Stepwise mutation of an antibody Fv against anthranilate synthase

Target, anthranilate synthase: MVEVLVIDNIDSFVYNLVQYIGELGAKPKVKINDISIEKIKTLNPEKIVISPGPGRPENAGNIIKIIQEFGPKIPILGVCLGHQGIAVAFDGTVGLSKNLMHGKVSVIKHDGKGIFKGIKNPFEGTRYHSLVVEEETLPDCFEVSARAIDEFEEIMAMRHKDFPIKGVQFHPESILTEEGKKIIKNFLDGE

Starting Fv, with heavy (HC) and light (LC) chains each numbered sequentially: VH: QVQLVQSGAEVKKPGASVKVSCKASGYDSDIMLINWMRQAPGQGLEWMGWIVDNPDRTKYADKFQGRVTFTLDTSISTAYMELSRLRSDDTAVYYCARRGEGITVVAYWGQGTLVTVSS VL: DVVMTQSPLSLPVTLGQPASISCRSSQSLNDTFGPRKLHWYLQKPGQSPQLLIYKVSNRASGVPDRFSGSGSGTDFTLKISRVEAEDVGVYYCMQGLGSRKTFGQGTKLEIK

Computed backbone of the complex, before any changes:
């Protein structure tokens, strides 16, 4: 049973994320984003999932430090704010989305690799964000793995080229996200 | 309408520094990302780097690393490029530029600032 | 750094005739979803550069349809179907693959 530390960024959707992780046969443990590096070392999780949350990623407790310390060693999935935190942890930036989404679904295309293995392409995914990773500053160590199908083609997912770090801007834990549970399953399976 | 207005031409001696300003207006993004380019007389375009706020980040082309500094004053929507220890081959027109509305590609350019380095 | 190589560097053209400019990169400019990191700029005499073609093949606003771009991987082409006097200037390709940007050397288009 895979032990997963879920870093909660004070998110109203974190329960859905935790429920999917549990239903998929993993053992989730939830901690607020102010958890120390030393406490995480003591917990010794097999995987880390960083939740959505309000505000800017650089102000979300310790998530930047957590990503920098553990990302080279432990698989990390960042969701929405967590995804943005991954970019910032590697010297990227976030800015306002050009396609302001107020709890609507977007059509998302992906590369069919990693967490997108066997996922419908394109698929509908729920977006609740005003911020997006700014592509012009995307760190060179990341590759884009998904984009919105619209005039802006904003980044919807990325993966680190060398470390087991992945981020998704959309919400795989939402019931409105097609195959969202399968995406989380792929992460848990090591994809 | 996006506009980038640069400071006026400058004449400098070798070894001095120059600071070029670039005032941006007319865009609706809360992020301010400015690219800097230069063009020596009769030569091609050369990318020098970019600066962005939130959080503050810079990227410098290797050729200019250690001699160029970008700064932003977001309260007045103004970017600055400072080039130190000027040499005669730094004589060029310096441009600021940013991406267009609805595209992620550099599209809007300032009018250019001629910097002449001569003894 | 990604090196961008243009050819020709000088392009004299008869009015009304087609023109073609090649741009090659030292590494692929495709992202996961295809070629999208190659752009073309025109600098008319005495002016700042202006965006002409973005993401390989998309014309910027106000650019006549006689301009077209194509290519993938490391090889890209800008074509002008019929050259007009207003097309005189220096054409640059630019790559934006990662966080860094690089221009080609430029191609000076002149009417002969």
């Amino acid at each position: 049973m895979v032990e997963v530390l879920v870093i909660d960024n004070i998110d109203s959707f974190v329960y859905n994320l935790v429920q999917y992780i549990g239903e998929l046969g993993a053992k989730p443990k939830v901690k607020i984003n102010d958890i120390s590096i030393e406490k995480i070392k003591t917990l010794n999780p097999e995987k880390i999932v960083i939740s959505p949350g309000p505000g800017r990623p650089e102000n979300a407790g310790n998530i930047i430090k957590i990503i920098q310390e553990f990302g080279p060693k432990i698989p990390i999935l960042g969701v929405c704010l967590g995804h943005q935190g991954i970019a910032v942890a590697f010297d990227g930036t976030v800015g306002l989305s050009k396609n302001l989404m107020h709890g609507k679904v977007s059509v998302i295309k992906h590369d069919g690799k990693g967490i997108f293995k066997g996922i419908k392409n394109p698929f509908e995914g729920t977006r609740y964000h005003s911020l997006v990773v700014e592509e012009e500053t995307l760190p060179d160590c990341f590759e884009v793995s998904a984009r919105a199908i619209d005039e802006f083609e904003e980044i919807m997912a990325m993966r680190h080229k060398d470390f087991p770090i992945k981020g998704v801007q959309f919400h795989p834990e939402s019931i409105l996200t097609e195959e969202g549970k399968k995406i989380i399953k792929n992460f848990l399976d090591g994809e | 309408q996006v506009q980038l207005v640069q400071s006026g031409a400058e004449v400098k001696k070798p070894g001095a520094s120059v600071k070029v300003s670039c005032k941006a207006s007319g865009y609706d993004s809360d992020i301010m990302l400015i690219n800097w380019m230069r063009q020596a007389p009769g030569q091609g375009l050369e990318w020098m780097g970019w600066i962005v706020d939130n959080p503050d980040r810079t990227k410098y082309a290797d050729k200019f690393q250690g001699r160029v500094t970008f700064t932003l004053d977001t309260s007045i929507s103004t970017a600055y490029m400072e080039l130190s220890r000027l040499r005669s081959d730094d004589t060029a027109v310096y441009y600021c530029a940013r991406r267009g509305e609805g595209i992620t590609v550099v599209a809007y350019w300032g009018q250019g600032t001629l910097v002449t380095v001569s003894s | 750094d990604v090196v961008m190589t243009q050819s020709p560097l000088s392009l004299p053209v008869t009015l009304g005739q087609p023109a073609s400019i090649s741009c090659r990169s030292s590494q692929s400019l495709n992202d996961t979803f295809g070629p999208r990191k190659l752009h073309w700029y025109l600098q008319k005499p005495g002016q700042s550069p202006q965006l002409l073609i973005y993401k390989v093949s998309n014309r910027a606003s106000g650019v006549p349809d006689r301009f077209s771009g194509s290519g993938s991987g490391t090889d890209f082409t800008l074509k002008i179907s019929r050259v007009e006097a207003e097309d005189v200037g220096v054409y640059y390709c630019m790559q934006g693959l990662g966080s860094r940007k690089t221009f080609g050397q430029g191609t000076k288009l002149e009417i002969k």

All structures and binding effects described here were predicted computationally, and none is an experimental finding.

Step 1 introduced HC Ile31→Gln in CDR-H1, where isoleucine had rested against target Glu134. Relative to the starting design, the mutation was predicted to favor complex formation, and the variant became the baseline. Glutamine hydrogen-bonded to target Thr93 and the Val94 backbone, while HC Leu33 took up the contact with Glu134. A polar side chain probably suited this polar patch better than a hydrophobic one.

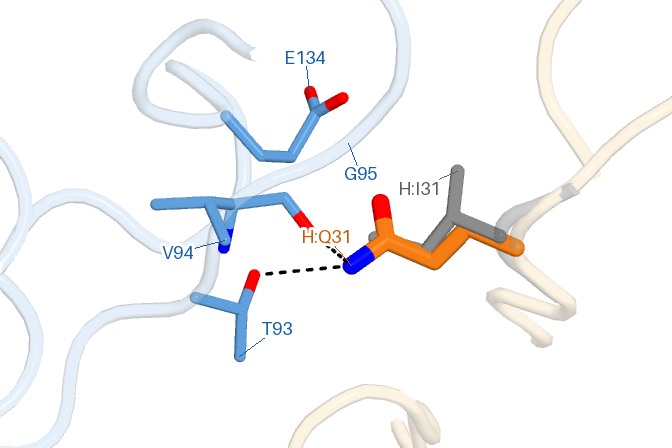
HC Ile31→Gln, with the old side chain in gray, the new one in orange, and target Thr93, Val94, Gly95 and Glu134 in blue. Dashes in these pictures mark polar contacts in a single prediction; the text counts only contacts that most of the models share.

Step 2 tested HC Val52→Thr + LC Lys101→Arg. The CDR-H2 valine had grazed target Thr93 and Thr137, and the CDR-L3 lysine had formed a salt bridge with target Glu136. Modelled complex stability was essentially unchanged, and the baseline was kept. Threonine lay against Thr93 and arginine hydrogen-bonded to the Glu136 backbone, apparently an even exchange of contacts.

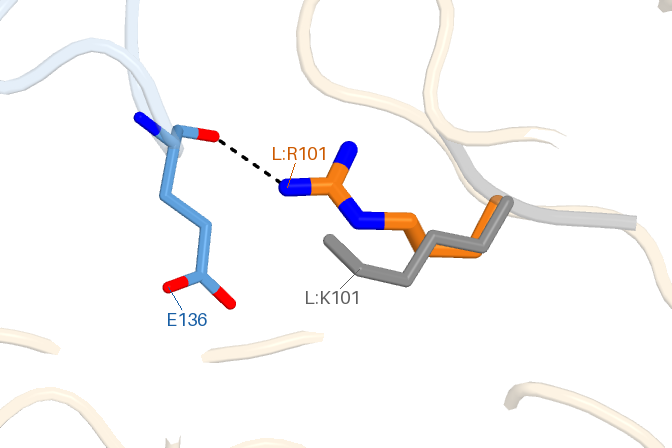
LC Lys101→Arg beside target Glu136.

Step 3, HC Pro55→Asn, replaced a CDR-H2 proline that contacted target Val88 and Thr93. Predicted binding was worse than for the baseline. Asparagine found no lasting partner, and neighboring HC Asn54 shifted from target Arg56 to Glu58 and Thr93. The proline ring may have both supplied packing and held the loop in shape.

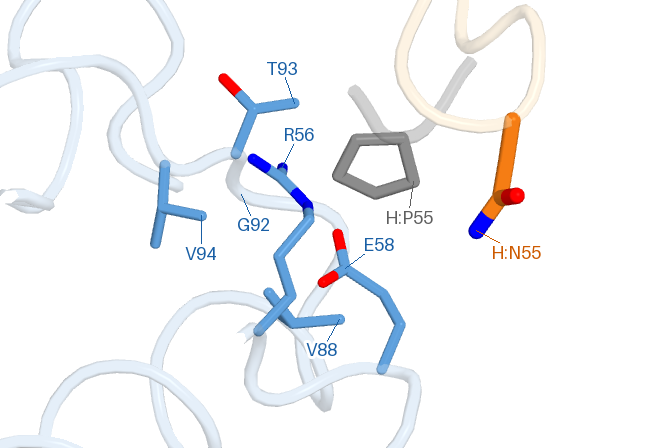
HC Pro55→Asn with target Arg56, Glu58, Val88 and Thr93.

Step 4 made HC Arg99→Glu in CDR-H3, where arginine had formed a salt bridge with target Glu134 while lying near target Lys98. The variant ranked far below the baseline in predicted binding. Glutamate sat close to target Glu134 and Glu136, and HC Leu33 lost contact with both. Repulsion from this acidic pair probably compounded the loss of the salt bridge.

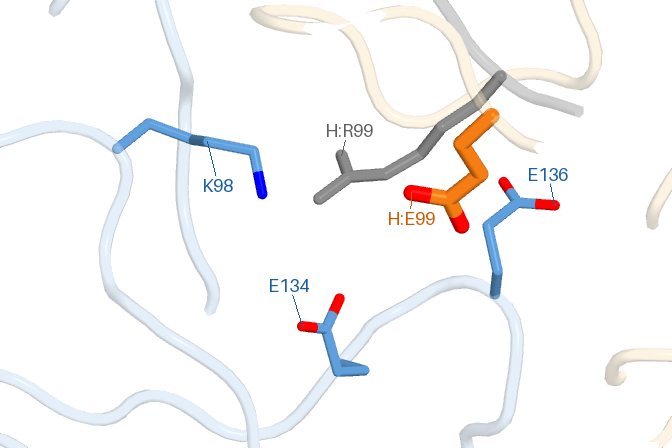
HC Arg99→Glu with target Lys98, Glu134 and Glu136.

Step 5, LC Phe33→Tyr, altered a CDR-L1 ring seated on the target strand residues Lys109, His110 and Val144 through Arg147. The variant was expected to bind far worse. Tyrosine kept those contacts and added hydrogen bonds to the backbone of target Ser145 and Ala146, so the contacts did not explain the result. Burying the hydroxyl may have cost more than its bonds returned.

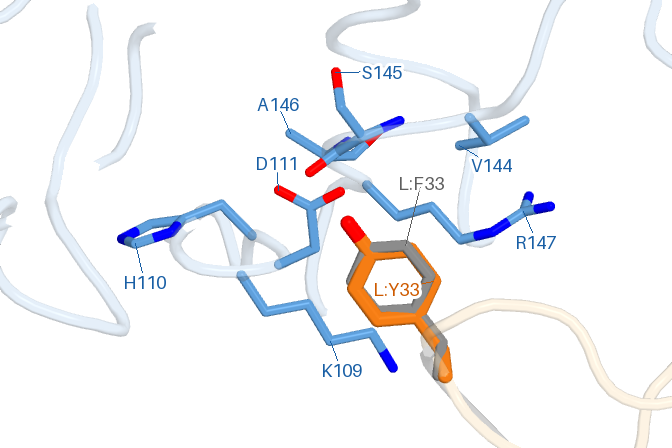
LC Phe33→Tyr with target Lys109 through Asp111 and Val144 through Arg147.

Step 6 examined LC Lys101→Arg alone, at the salt bridge to target Glu136. The mutation was predicted to leave complex formation about the same and was not adopted. Arginine again traded the salt bridge for a hydrogen bond to the Glu136 backbone, suggesting that either long, positive side chain could serve here.

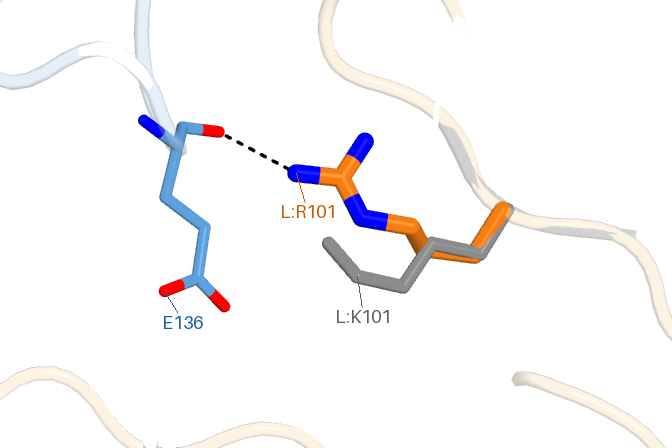
LC Lys101→Arg and target Glu136.

Step 7, LC Lys101→Ser, shortened the same partner of target Glu136. It strongly destabilized the modelled complex. Serine made no persistent contact, and the salt bridge between LC Lys55 and target Glu153 also disappeared. Together with step 6, this implied a need for reach, positive charge or both.

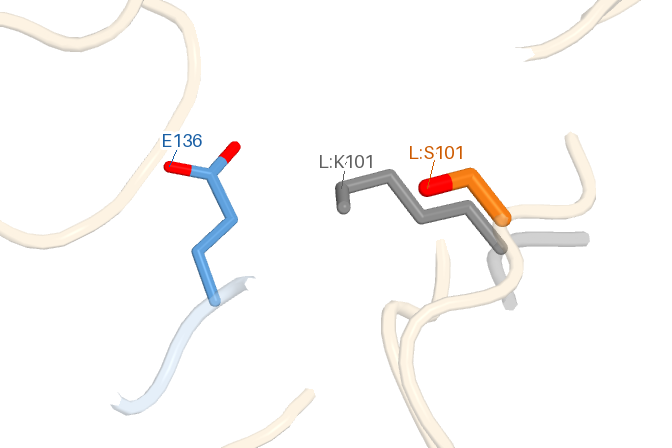
LC Lys101→Ser and target Glu136.

Step 8 combined HC Asn54→Tyr + LC Arg36→Tyr. The CDR-H2 asparagine had contacted target Arg56, and the CDR-L1 arginine had lain against target Arg147 and formed a salt bridge with Glu153. Computed binding was worse than for the baseline. HC Tyr54 kept the Arg56 contacts and hydrogen-bonded to target Asn59, while LC Tyr36 hydrogen-bonded to target Lys109 and Glu153. The lost salt bridge may have outweighed these bonds, but neither mutation was tested alone.

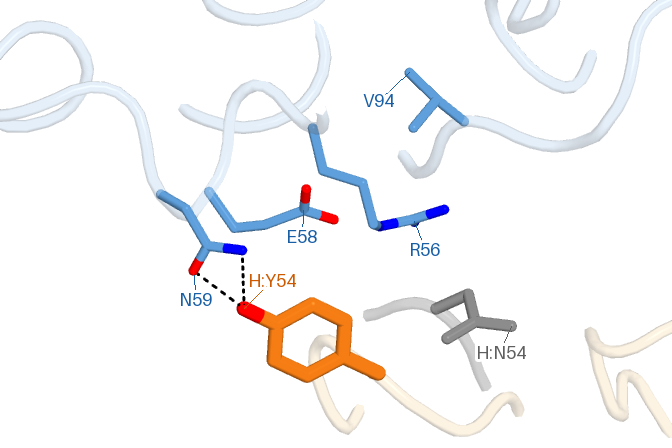
HC Asn54→Tyr with target Arg56, Glu58, Asn59 and Val94.

Step 9 introduced LC Lys37→Tyr in CDR-L1. Lysine had paired with target Glu135 but also lay near the positive target Arg147. The variant ranked above the baseline in predicted binding and replaced it. Tyrosine hydrogen-bonded to both residues, and LC Arg36 gained a salt bridge to Glu135. A neutral hydroxyl, able to donate and accept hydrogen bonds, plausibly served both charges without repelling either.

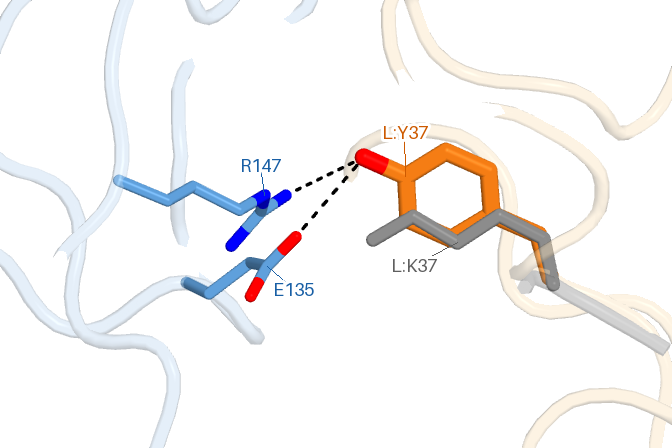
LC Lys37→Tyr with target Glu135 and Arg147.

Step 10 tested HC Asp30→Tyr + LC Ser99→Tyr. The CDR-H1 aspartate had touched target Leu96, and the CDR-L3 serine had hydrogen-bonded to target Asp140. The variant was expected to bind about equally well and was set aside. HC Tyr30 hydrogen-bonded to target Arg56 and covered Gly95, Leu96 and Leu131, whereas LC Tyr99 met Asp140 without hydrogen bonds. A gain at one site may have offset a loss at the other.

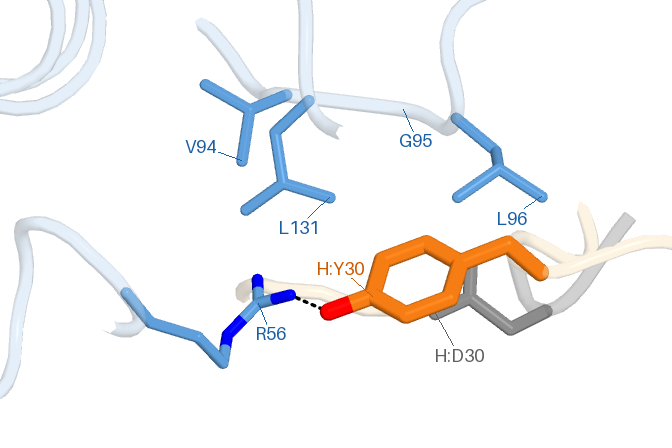
HC Asp30→Tyr with target Arg56, Gly95, Leu96 and Leu131.

Step 11, HC Arg99→Asn, put a neutral residue in place of the salt-bridge partner of target Glu134. It was predicted to disfavor complex formation. Asparagine only brushed target Glu134 and Glu136. The penalty was smaller than for glutamate in step 4, consistent with losing an attraction without adding a repulsion.

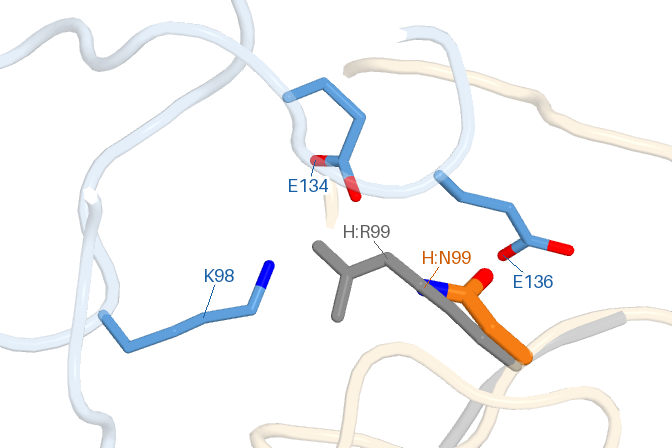
HC Arg99→Asn with target Lys98, Glu134 and Glu136.

Step 12 made HC Asp53→Asn + HC Gly100→Asp, in CDR-H2 and CDR-H3, where neither original residue consistently touched the target. The pair destabilized the modelled complex. Neither replacement engaged the target, and HC Arg99 even gained a salt bridge to target Glu136, so the contacts offered no explanation. An effect on loop conformation was possible.

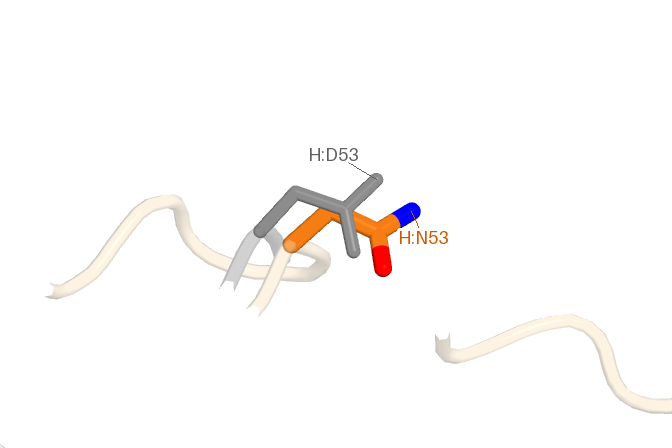
HC Asp53→Asn, with no target residue near enough to be drawn.

Step 13, HC Trp50→Val, replaced a CDR-H2 ring lying against Thr137 in a target helix. Predicted binding was far worse than for the baseline. Valine made no stable contact, and LC Ser99 lost its hydrogen bonds to target Asp140. The bulky indole probably filled space and supported the adjoining interface.

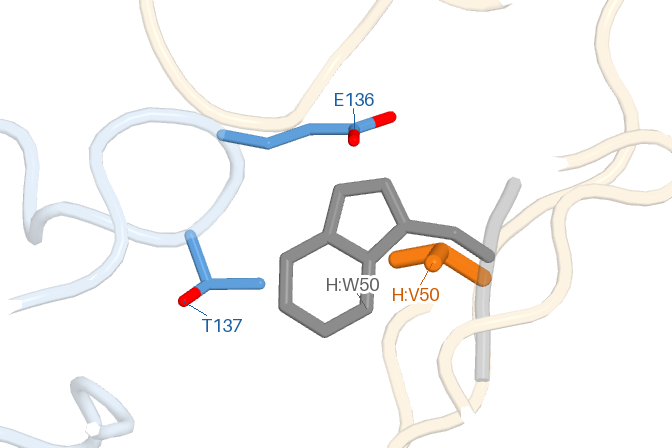
HC Trp50→Val with target Glu136 and Thr137.

Step 14 introduced LC Phe33→Lys at the ring covering target Lys109, His110 and Ser145 through Arg147. The variant ranked far below the baseline in predicted binding. Its bound arrangement was too uncertain for contacts to be assigned. Losing the aromatic surface and bringing positive charge toward Lys109 and Arg147 were both plausible causes.

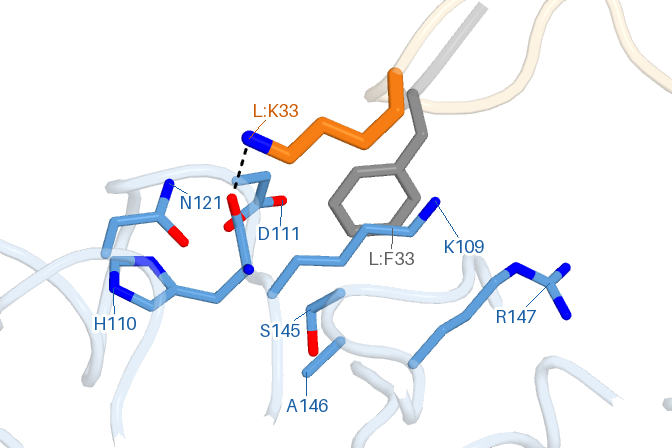
LC Phe33→Lys with target Lys109, His110 and Ser145 through Arg147.

Step 15 combined HC Pro55→Trp + LC Tyr37→Asp. Proline had contacted target Val88 and Thr93, and tyrosine had bridged target Glu135 and Arg147. The variant was expected to bind far worse. Tryptophan leaned on target Glu58 and Val88, HC Asn54 left target Arg56 as in step 3, and aspartate lay near the like-charged Glu135. Both loop rearrangement and repulsion may have contributed, in unknown shares.

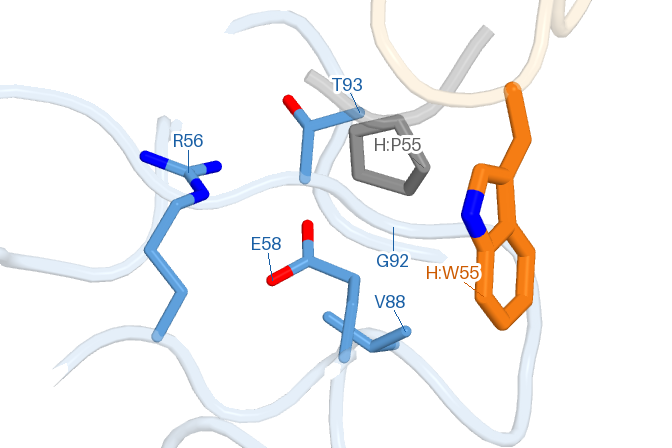
HC Pro55→Trp with target Arg56, Glu58, Val88 and Thr93.

Step 16 tested HC Val106→Leu + LC Thr32→Ser. The CDR-H3 valine had skimmed target Glu136, and the CDR-L1 threonine had rested on target Asp111. The pair was predicted to favor complex formation and was carried into the baseline. Both new side chains made only marginal contact, but HC Ile103 now packed against target Phe152 and Glu153, and HC Gln31 against target Gly95. The benefit therefore seemed indirect and could not be assigned to either mutation.

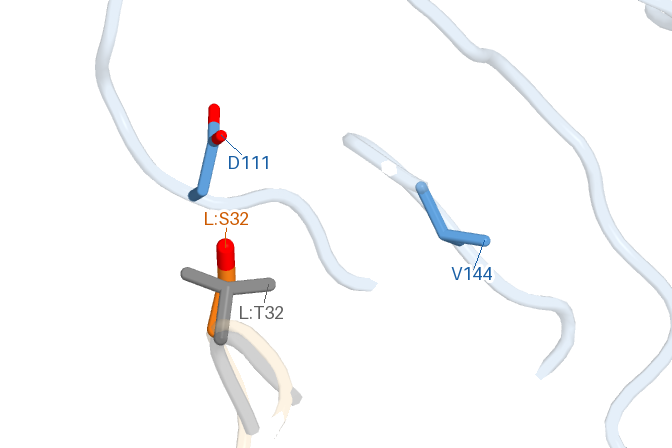
LC Thr32→Ser with target Asp111 and Val144.

Step 17, HC Gln31→Ser, shortened the residue that hydrogen-bonded to target Thr93 and Val94 and touched Gly95. Modelled complex stability was about the same, and glutamine was retained. Serine had no sustained contact, suggesting that step 1 may have owed more to removing isoleucine than to adding hydrogen bonds.

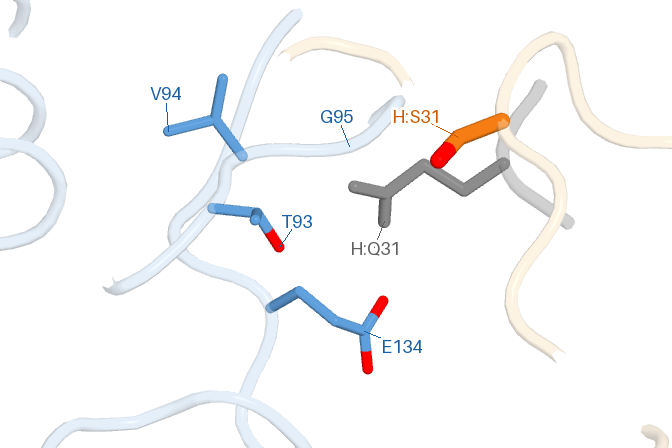
HC Gln31→Ser with target Thr93, Val94, Gly95 and Glu134.

The best design was that of step 16, carrying HC Ile31→Gln + HC Val106→Leu + LC Thr32→Ser + LC Lys37→Tyr. It was predicted to bind far better than the starting Fv, and its interface was modelled with confidence.

Final Fv: VH: QVQLVQSGAEVKKPGASVKVSCKASGYDSDQMLINWMRQAPGQGLEWMGWIVDNPDRTKYADKFQGRVTFTLDTSISTAYMELSRLRSDDTAVYYCARRGEGITVLAYWGQGTLVTVSS VL: DVVMTQSPLSLPVTLGQPASISCRSSQSLNDSFGPRYLHWYLQKPGQSPQLLIYKVSNRASGVPDRFSGSGSGTDFTLKISRVEAEDVGVYYCMQGLGSRKTFGQGTKLEIK

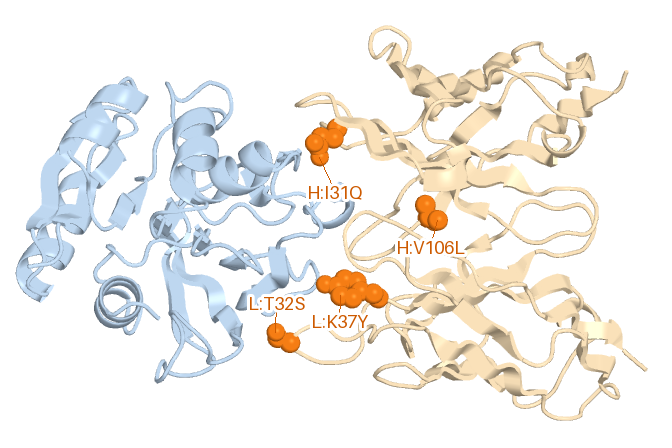
The final complex, with the target in pale blue, the binder in pale orange and side chains that differ from the start as orange spheres.

Overall, the predictions favored long, positive side chains facing target Glu134 and Glu136, namely arginine at HC 99 and lysine or arginine at LC 101. They also favored phenylalanine at LC 33 against the target strands, tryptophan at HC 50 over target Thr137, and proline at HC 55 beside target Thr93. Between the opposite charges of target Glu135 and Arg147, neutral tyrosine at LC 37 was preferred to lysine, and HC 31 did well with polar glutamine or serine. HC Leu106 and LC Ser32 were supported only as a pair, as was keeping HC Asn54 and LC Arg36.

The predictions disfavored removing or reversing the positive charges near the acidic patch, shrinking HC Trp50, replacing HC Pro55, and placing a hydroxyl or a positive charge at LC 33. Extra hydrogen bonds alone were an unreliable guide to better predicted binding.